Biochemist: The target is an RpiB/LacA/LacB family sugar-phosphate isomerase from Actinomycetes, possibly just one domain of it. Target sequence: MSNTVLLAYDPMGALLAEAVRETVEAAGRTVETAVGSGDRDYPGLAWQTAERVADGGYHSAILICGTGLGMSITANKVRGVRAARCTDAFSVEKARRNSDANVLALGAEVTAPAMARTLVETWLHHSFDSARSVPKLAEIARLERAGAVA

Biochemist: The binder is an antibody Fv, numbered straight along each chain. Starting design: VH: EVQLVESGGGVVQPGRSLRLSCAASGFTFGDYTMHWVRQAPGKGPEWVAVIYPSGSFSHSADSVKGRFTISRDNSFNTLYLQMNSLGPEDTAVYYCARMPGTRTGYEEDNTPAFWGQGTLVTVSS VL: QSVLTQPPSVSGAPGQRVTISCTGSSSNLGNGYYVHWYQQLPGRAPKLLIFDDNERPSGVPDRFSGSKSGTSASLAITGLQTEDEAYYYCQSRQNGGSSHVFGGGTKVTVL

Modelled complex:
């Protein structure tokens, strides 16, 4: 598993970017950053970042925009991505442990920097360990592939 | 069956340009990360460039950065390499490749990598 | 100088076991990236032999196996056969994950 976390944010997400980067680096991981060039750029940025995660070169990605919703919706359109938009530590833990999420989405309008640090710490601390979830995740992957076939 | 067929190689003088093409078939081309890899005579392979499925991101080796541009056209299932300012050090067989790294983690991947037969580029005066 | 270091050659008699090492650094194998192995017969393109450290693609015999530990990886060939005479290359990701690197290759000679 790669040590590198992708960090992508639009201008609103920049409000959390320092807190997130510092938290990832304090956990001993490298951060690679991409930055959006305007409010309308978040779908392209989320898509690009999601494709990079799905390719397998990174531990995970953290996406930050105003609410986190648009980026998580966009990222989930990329095959092999399981994006979780989270506002609380319990959801983050379950996203990692039970859903094998590989993208965390945060909203700078929703989450204060101190809470963002807590969520990122939780994200990095946990990994997938739910054997009971494997058949469900396999079905998601099957449905994803079936939906892509024309 | 997966097929990758490179074309566009040849003999060129230093400082000139070439454009390589790679025709893909037997898989959903637009779903896969694609690479160019080259191999100079008598040497091991050298990775040249990568482009992700939608063309949203690309990246090149330092040895070719600023001179070579990878691109793709998913509607024609074709990968490209534009090579500018060629020098003798660029002499190699150039391979179009699909390399490991596009796994969902929950499906068996039966063909994680495939290389074309390559096209020879010779840069000499 | 390859980023991934392999011995230039190894040899063995038919039926023997040979191993090929691949040594990297903290920027590739030491950064948790998988190692992949390719076989290249003369005049042919490289063909995937082992991926994700130790997985065999369909059609690759189980006498080929791979392992990785820290910054080092190894390819083992048991039951060596004359058709195994080829060049073998290791490959991994580098730095932030979008770059890739190959070993310089190992010639396997069957005596």
């Amino acid at each position: 598993m790669s040590n590198t976390v992708l960090l992508a944010y639009d201008p609103m997400g920049a409000l959390l970017a320092e807190a997130v980067r510092e938290t990832v680096e304090a956990a001993g991981r490298t951060v690679e950053t991409a930055v959006g060039s305007g409010d309308r750029d978040y779908p392209g940025l989320a898509w690009q970042t999601a494709e990079r995660v799905a390719d397998g070169g990174y531990h995970s990605a953290i996406l930050i925009c105003g609410t986190g919703l648009g980026m998580s919706i966009t990222a989930n359109k990329v095959r092999g991505v399981r994006a979780a938009r989270c506002t609380d530590a319990f959801s983050v833990e379950k996203a990692r442990r039970n859903s094998d999420a590989n993208v965390l989405a945060l909203g700078a309008e929703v989450t204060a920097p101190a809470m963002a640090r807590t969520l990122v710490e939780t994200w990095l601390h946990h990994s997938f360990d739910s054997a009971r979830s494997v058949p469900k995740l396999a079905e998601i992957a099957r449905l994803e592939r079936a939906g892509a076939v024309a | 069956e997966v097929q990758l067929v490179e074309s566009g190689g040849g003999v060129v003088q230093p400082g000139r340009s070439l454009r390589l093409s790679c025709a893909a078939s037997g898989f959903t081309f637009g779903d896969y990360t694609m690479h160019w890899v080259r191999q100079a005579p008598g040497k091991g392979p050298e990775w040249v460039a990568v482009i992700y499925p939608s063309g949203s991101f690309s990246h090149s080796a330092d040895s070719v950065k600023g001179r070579f541009t990878i691109s793709r056209d998913n509607s024609f299932n074709t990968l490209y390499l534009q090579m500018n300012s060629l020098g003798p050090e660029d002499t190699a067989v150039y391979y179009c490749a699909r390399m490991p790294g596009t796994r969902t983690g929950y499906e068996e991947d039966n063909t994680p990598a495939f290389w074309g037969q390559g096209t020879l580029v010779t840069v000499s005066s | 100088q390859s980023v991934l270091t392999q011995p230039p050659s190894v040899s063995g008699a038919p039926g023997q076991r040979v191993t090929i090492s691949c040594t990297g650094s903290s920027s590739n194998l030491g950064n948790g990236y998988y190692v992949h192995w390719y076989q290249q017969l003369p005049g042919r393109a490289p063909k995937l032999l082992i991926f994700d450290d130790n997985e065999r693609p369909s059609g690759v015999p189980d006498r080929f196996s791979g392992s990785k530990s820290g910054t080092s990886a190894s390819l083992a060939i048991t039951g060596l056969q004359t058709e195994d005479e080829a060049y073998y290359y290791c490959q991994s990701r580098q730095n932030g994950g979008s770059s890739h690197v190959f070993g310089g290759g190992t010639k396997v000679t069957v005596l």

Biochemist: I'll mark binder residues H: or L:, so anything without a prefix belongs to the target. How does the starting design sit?

Structural biologist: No assay stands behind any of this; the structures and the effects on binding are all computed by a model. In the modelled pose, the second heavy loop lies along a helix, touching Q48, E51, R52 and D55. In the third heavy loop, H:Y106 packs among R82, D100, L137 and A138. The first light loop meets the target's first residues, M1 to N3, while L:R93 forms a salt bridge with D55.

Biochemist: First step: H:Y52R in the second heavy loop plus L:S98T in the third light loop. Is the double variant predicted to bind the target more strongly?

Structural biologist: No, it is predicted to bind far more weakly, so the template stays. H:Y52 packs on E51, R52 and D55, and L:S98 hydrogen-bonds to Y58. With both mutations, the model finds no reliable docking. Arginine gives up the aromatic ring and brings positive charge near R52, a plausible problem, but the pair can't be separated.

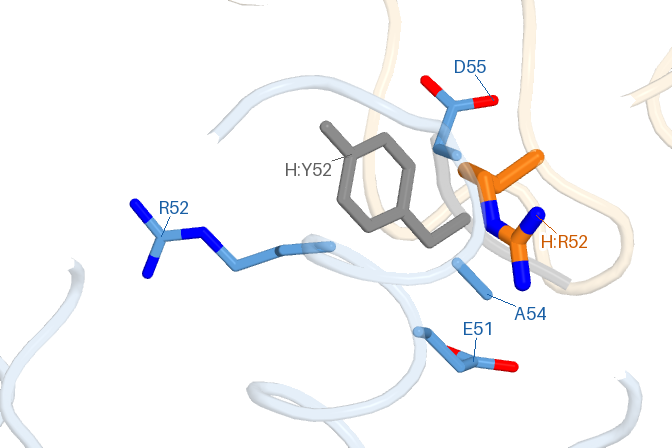
H:Y52R near target residues E51, R52, A54 and D55, with the old side chain gray, the new one orange and the target blue. The close-ups each come from a single predicted structure, whose polar contacts are dashed; the description keeps to bonds found in a majority of the models.

Biochemist: Next, H:Y106G in the third heavy loop with L:N95Y in the third light loop. Does the pair make the association less stable?

Structural biologist: Yes, much less stable by prediction; the template is unchanged. H:Y106 packs on R82, D100, L137 and A138 and hydrogen-bonds to D100, whereas L:N95 only grazes T4. Glycine has no side chain to fill that site, which probably hurts, though L:N95Y may contribute. The docking is again unresolved.

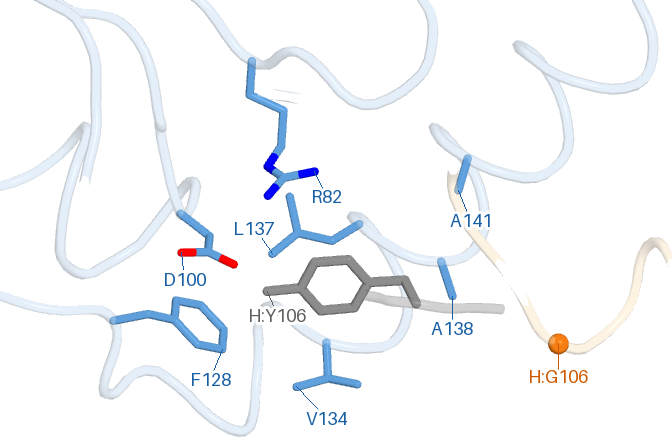
H:Y106G laid onto the earlier design's pose, near target residues R82, D100, L137 and A138.

Biochemist: Now two neighbours in the first light loop, L:N31L and L:G32L. Do they weaken or strengthen binding?

Structural biologist: They weaken it, and the predicted drop is large. The template holds. Both residues use their backbones, L:N31 pairing with N3 and L:G32 with M1. The variant has no dependable pose, so the fate of those bonds is unknown. Two bulky leucines may crowd the loop, but which matters more is open.

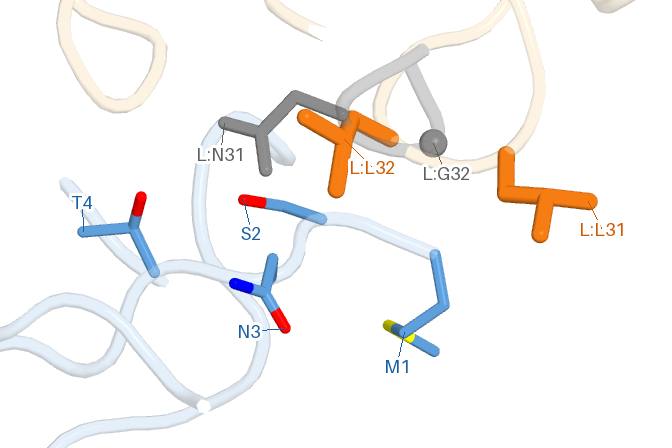
L:N31L and L:G32L laid onto the earlier design's pose, near target residues M1, S2, N3 and T4.

Biochemist: H:G101S, in the third heavy loop. Up, down or flat?

Structural biologist: Up, a plain predicted gain, so H:S101 joins the template. Glycine makes only slight contact with A54, D55 and G56; serine packs on D55. A small polar side chain plausibly suits that acidic neighbour. Elsewhere, H:E107 gains a salt bridge with R79 and L:Y34 packs on M1, while L:Y33 loses its hydrogen bond to S2.

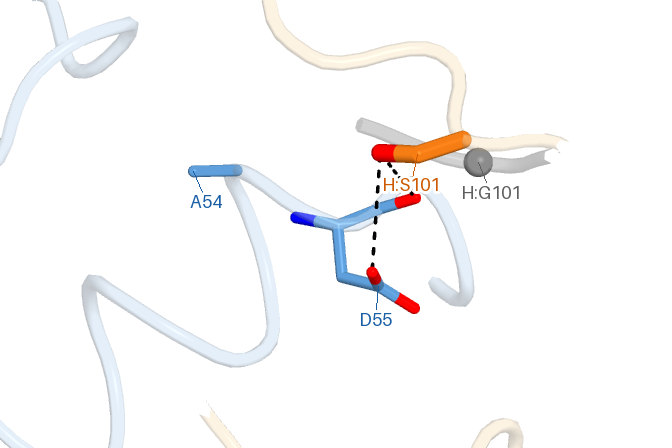
H:G101S near target residues A54 and D55.

Biochemist: On that new template, H:P53W in the second heavy loop comes with L:G97F in the third light loop. Is predicted binding lower or higher?

Structural biologist: Far lower, so neither mutation is kept. H:P53 packs on E51, and L:G97 lightly touches G57 and Y58. Both replacements are large aromatics, and crowding is a fair suspicion at either site. No trustworthy pose emerges to show which is responsible.

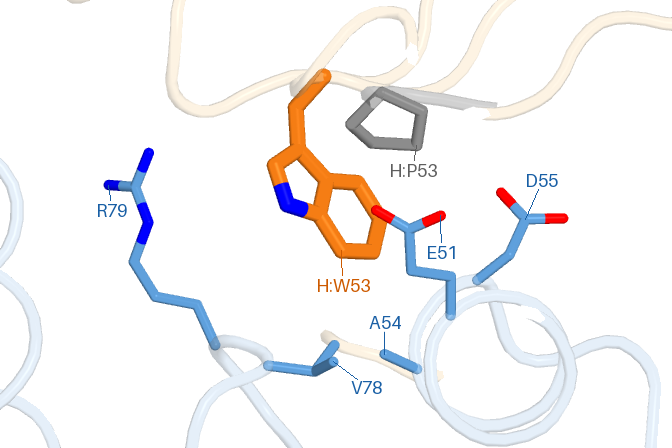
H:P53W near target residues E51, A54, D55, V78 and R79.

Biochemist: If L:Y33H went into the first light loop, would the complex be more or less stable?

Structural biologist: Much less stable, according to the prediction; the template keeps tyrosine. L:Y33 packs on S2 and G57, and its side chain hydrogen-bonds to the backbone of G57. Histidine still packs on S2 but loses G57. The H:E107–R79 salt bridge and the L:G96 backbone bond to Y58 go too. The smaller, more polar ring probably fills the site less well.

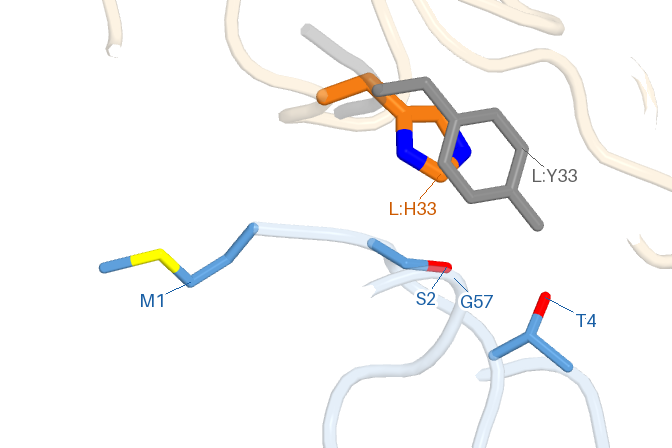
L:Y33H near target residues M1, S2, T4 and G57.

Biochemist: H:T104Q, in the third heavy loop. Is it predicted to bind more strongly?

Structural biologist: No, it appears comparable, and the template stays. Threonine packs on G80; glutamine spreads faint contacts over M1, A54, G80, R82 and N102. L:G32 regains its backbone bond with M1 as L:Y34 stops packing there. The longer polar side chain seems tolerated without adding a firm contact.

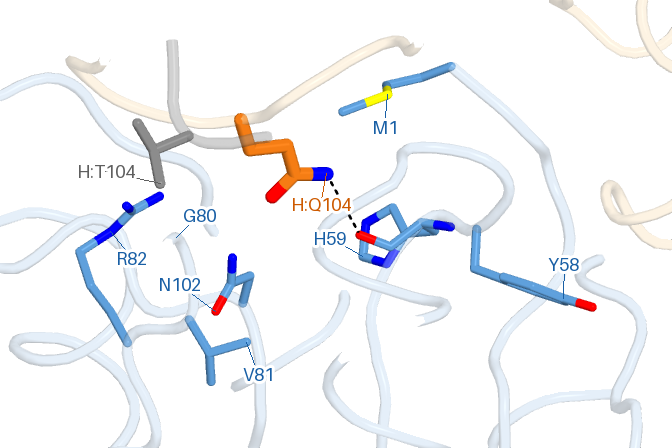
H:T104Q near target residues M1, Y58, G80, R82 and N102.

Biochemist: Then H:D31K in the first heavy loop and H:T102V in the third. Does this step make the association less stable?

Structural biologist: Yes, far less stable in the prediction, so both are dropped. H:D31 forms a salt bridge with R79; lysine puts like charge there instead. H:V102 keeps the backbone pairing with D55 and adds packing on G56. The whole pose shifts, and H:Y106 loses R82 and D100. Charge repulsion at R79 is a reasonable suspect, but the two mutations aren't tested apart.

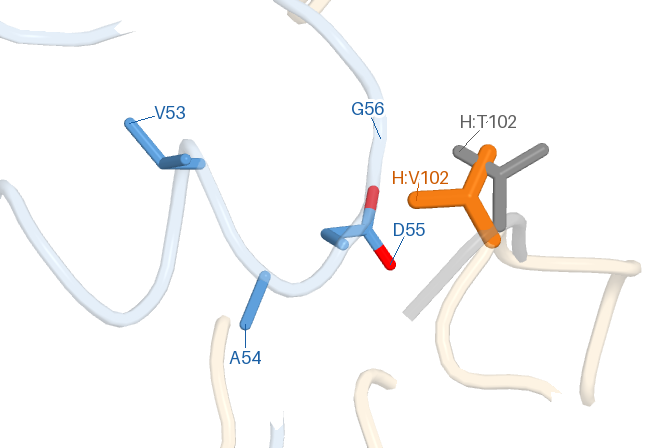
H:T102V near target residues V53, A54, D55 and G56.

Biochemist: L:N31I returns to the first light loop, alone this time. Does it weaken or strengthen binding?

Structural biologist: Neither; predicted binding holds steady, and asparagine remains in the template. Its backbone bond with N3 gives way to a glancing contact. L:R93 gains contacts with G56 and L:G97 a backbone bond with G57, while H:D31 no longer packs on R79. Those gains may offset the losses. A greasy side chain at 31 is evidently tolerable in the model.

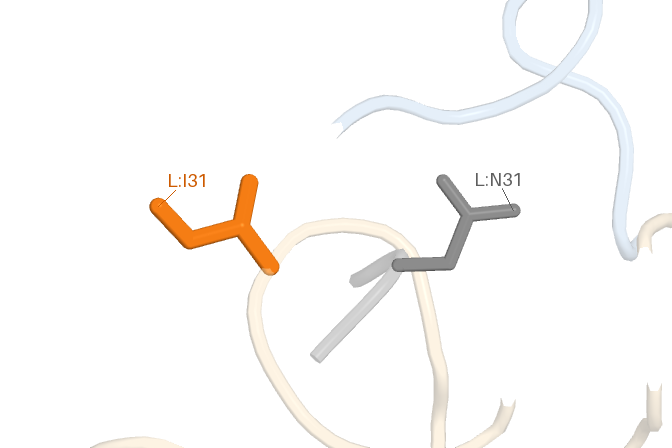
L:N31I with the old binder laid onto the new pose, where no target residue is close enough to be drawn.

Biochemist: L:G32W in the first light loop, with L:G97S in the third. Up, down or flat?

Structural biologist: Down, and steeply, by prediction; the template is untouched. L:G32 lies lightly against M1 and S2, L:G97 against G57 and Y58. The variant's docking can't be pinned down. Tryptophan is a very large replacement for glycine, so crowding is likely, but the serine can't be cleared.

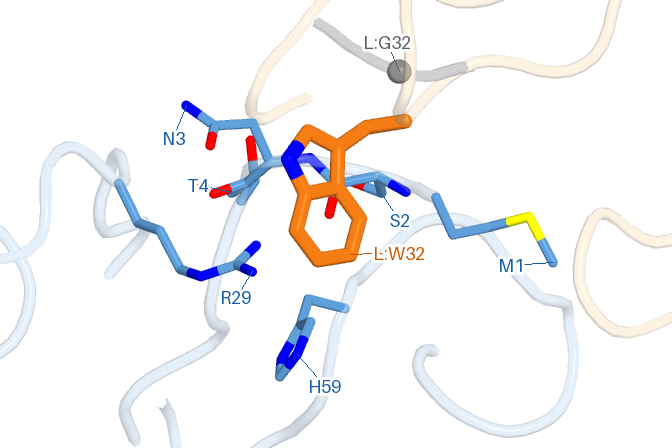
L:G32W laid onto the earlier design's pose, near target residues M1, S2, N3, T4, R29 and H59.

Biochemist: H:P53H, now without a partner. Is predicted binding lower or higher?

Structural biologist: Lower, a plain loss rather than a collapse; proline stays. Histidine still packs on E51, so the local contact doesn't explain the result. Away from the site, the H:E107–R79 salt bridge disappears and L:Y34 leaves M1, though L:G32 gains a backbone bond with M1. Compact, nonpolar proline may simply suit this spot better.

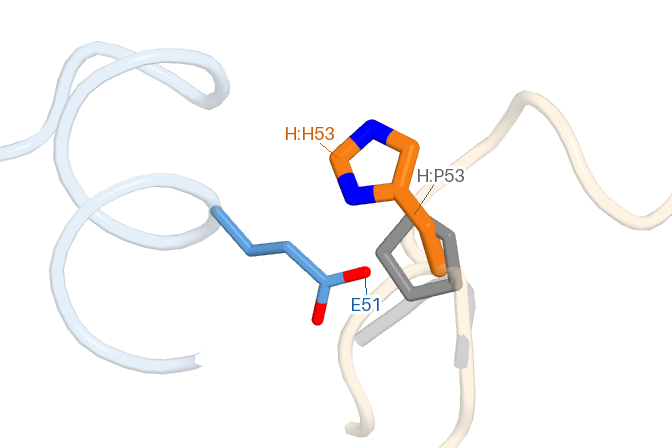
H:P53H near target residue E51.

Biochemist: L:Y33F keeps the ring but removes the hydroxyl. Would the complex be more or less stable?

Structural biologist: About equally stable, the model predicts, so the template keeps tyrosine. Phenylalanine packs on S2 and G57 just as tyrosine does, but without the hydrogen bond to G57's backbone. Beside the histidine result, this suggests the aromatic packing matters more than the hydroxyl.

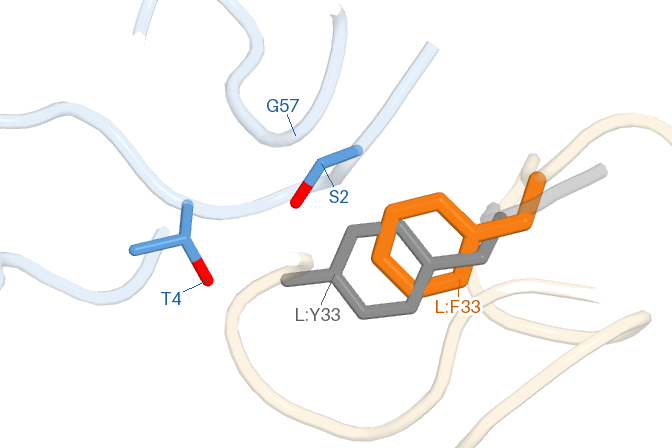
L:Y33F near target residues S2, T4 and G57.

Biochemist: H:Y106S in the third heavy loop, paired with L:G97R in the third light loop. Is the variant predicted to bind more strongly?

Structural biologist: No, far more weakly, and the template stands. H:Y106 packs on R82, D100 and L137 and hydrogen-bonds to D100. Serine is too small to replace that packing, a likely cost. L:G97R also swaps glycine for a long charged side chain near G57 and Y58, so blame is shared. The pose is unreliable.

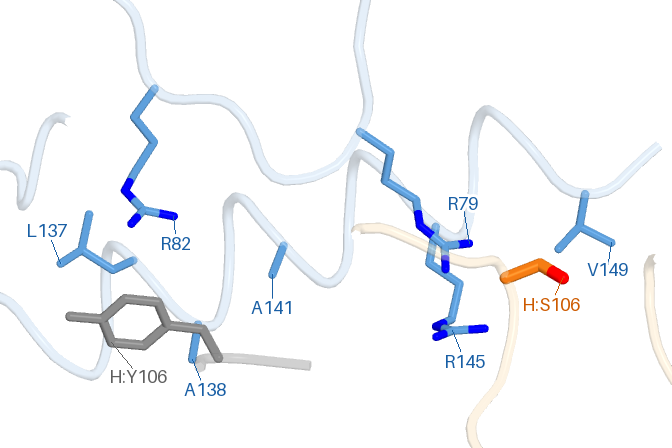
H:Y106S laid onto the earlier design's pose, near target residues R79, R82, L137, A138 and R145.

Biochemist: H:S56T in the second heavy loop and L:R93G in the third light loop. Does the pair make the association less stable?

Structural biologist: Yes, much less stable by prediction; neither is carried forward. H:S56 has light contact with W47, Q48 and E51. L:R93 does more: a salt bridge with D55, a hydrogen bond to its backbone, and packing on G57. Glycine can't supply that charge, probably a serious loss, though H:S56T isn't ruled out. No clear docking results.

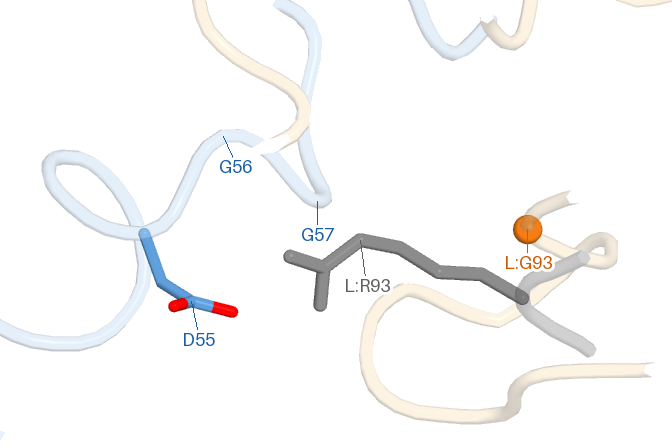
L:R93G near target residues D55, G56 and G57.

Biochemist: Two arginines in the third heavy loop: H:T102R and H:N110R. Do they weaken or strengthen binding?

Structural biologist: They strengthen it, a plain predicted gain, and both enter the template. The contacts don't explain why. H:R102 keeps the same backbone pairing with D55, and residue 110 has no lasting target contact before or after. L:G32 regains its bond with M1, but H:D31 stops packing on R79 and L:Y34 on M1. Credit can't be divided.

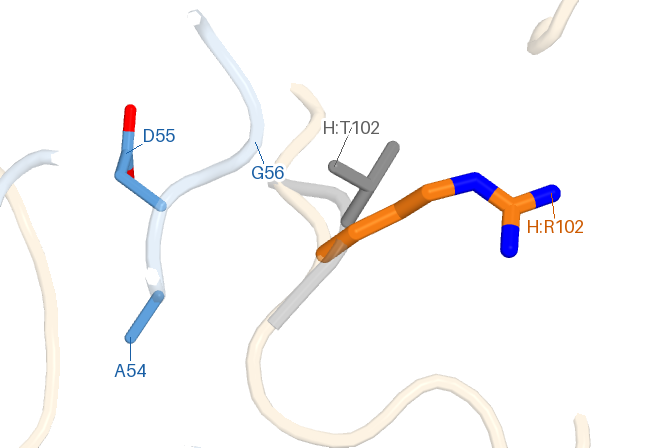
H:T102R near target residues A54, D55 and G56.

Biochemist: With both arginines in place, L:S98D changes the third light loop. Up, down or flat?

Structural biologist: Up, another plain predicted gain, so aspartate is kept. Serine only skims R52 and Y58. Aspartate forms a salt bridge with R52 and both packs on and hydrogen-bonds to Y58. That opposite-charge pairing likely outweighs the nearby like charge of E32. H:R103 also gains a hydrogen bond to E51's backbone, while H:T104 loses G80.

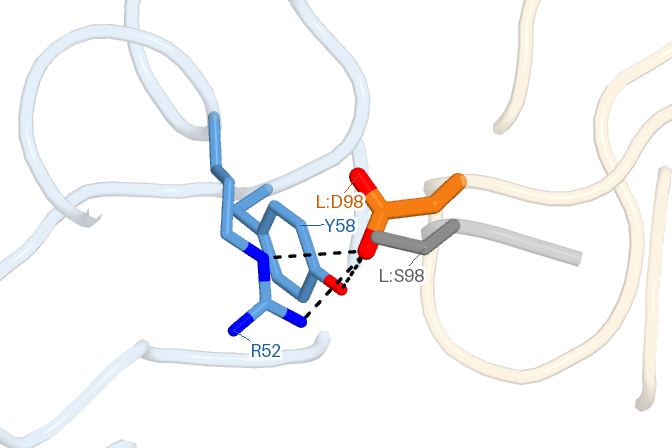
L:S98D near target residues R52 and Y58.

Biochemist: So which design finishes best?

Structural biologist: This last template, carrying H:G101S, H:T102R, H:N110R and L:S98D. It is predicted to bind far better than the starting design, with a confident modelled interface.

Final design: VH: EVQLVESGGGVVQPGRSLRLSCAASGFTFGDYTMHWVRQAPGKGPEWVAVIYPSGSFSHSADSVKGRFTISRDNSFNTLYLQMNSLGPEDTAVYYCARMPSRRTGYEEDRTPAFWGQGTLVTVSS VL: QSVLTQPPSVSGAPGQRVTISCTGSSSNLGNGYYVHWYQQLPGRAPKLLIFDDNERPSGVPDRFSGSKSGTSASLAITGLQTEDEAYYYCQSRQNGGDSHVFGGGTKVTVL

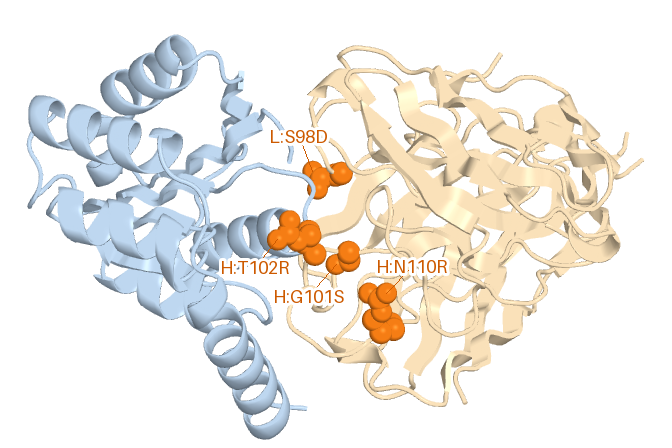
The whole final complex, with the target pale blue, the binder pale orange and the side chains that differ from the start as orange spheres.

Biochemist: What does this target want from a binder?

Structural biologist: The predictions favor matching its charges. Near D55, keep L:R93 and a small polar H:S101; opposite R52, place an acid at L:98. Keep H:D31 acidic too: in the final model it pairs with R145, and the lysine variant fares badly, albeit alongside H:T102V.

Biochemist: And the uncharged positions?

Structural biologist: Keep aromatics at H:Y52, H:Y106 and L:33. The last is best supported, since phenylalanine holds and histidine fails; the other two were only changed with partners. Keep H:P53, as histidine alone costs predicted binding. Leave L:G32 and L:G97 as glycine: every replacement fails, though always in company. L:N31 and H:T104 look more forgiving, each tolerating one single substitution. The arginines at H:102 and H:110 are favored as a pair, for reasons the contacts leave open.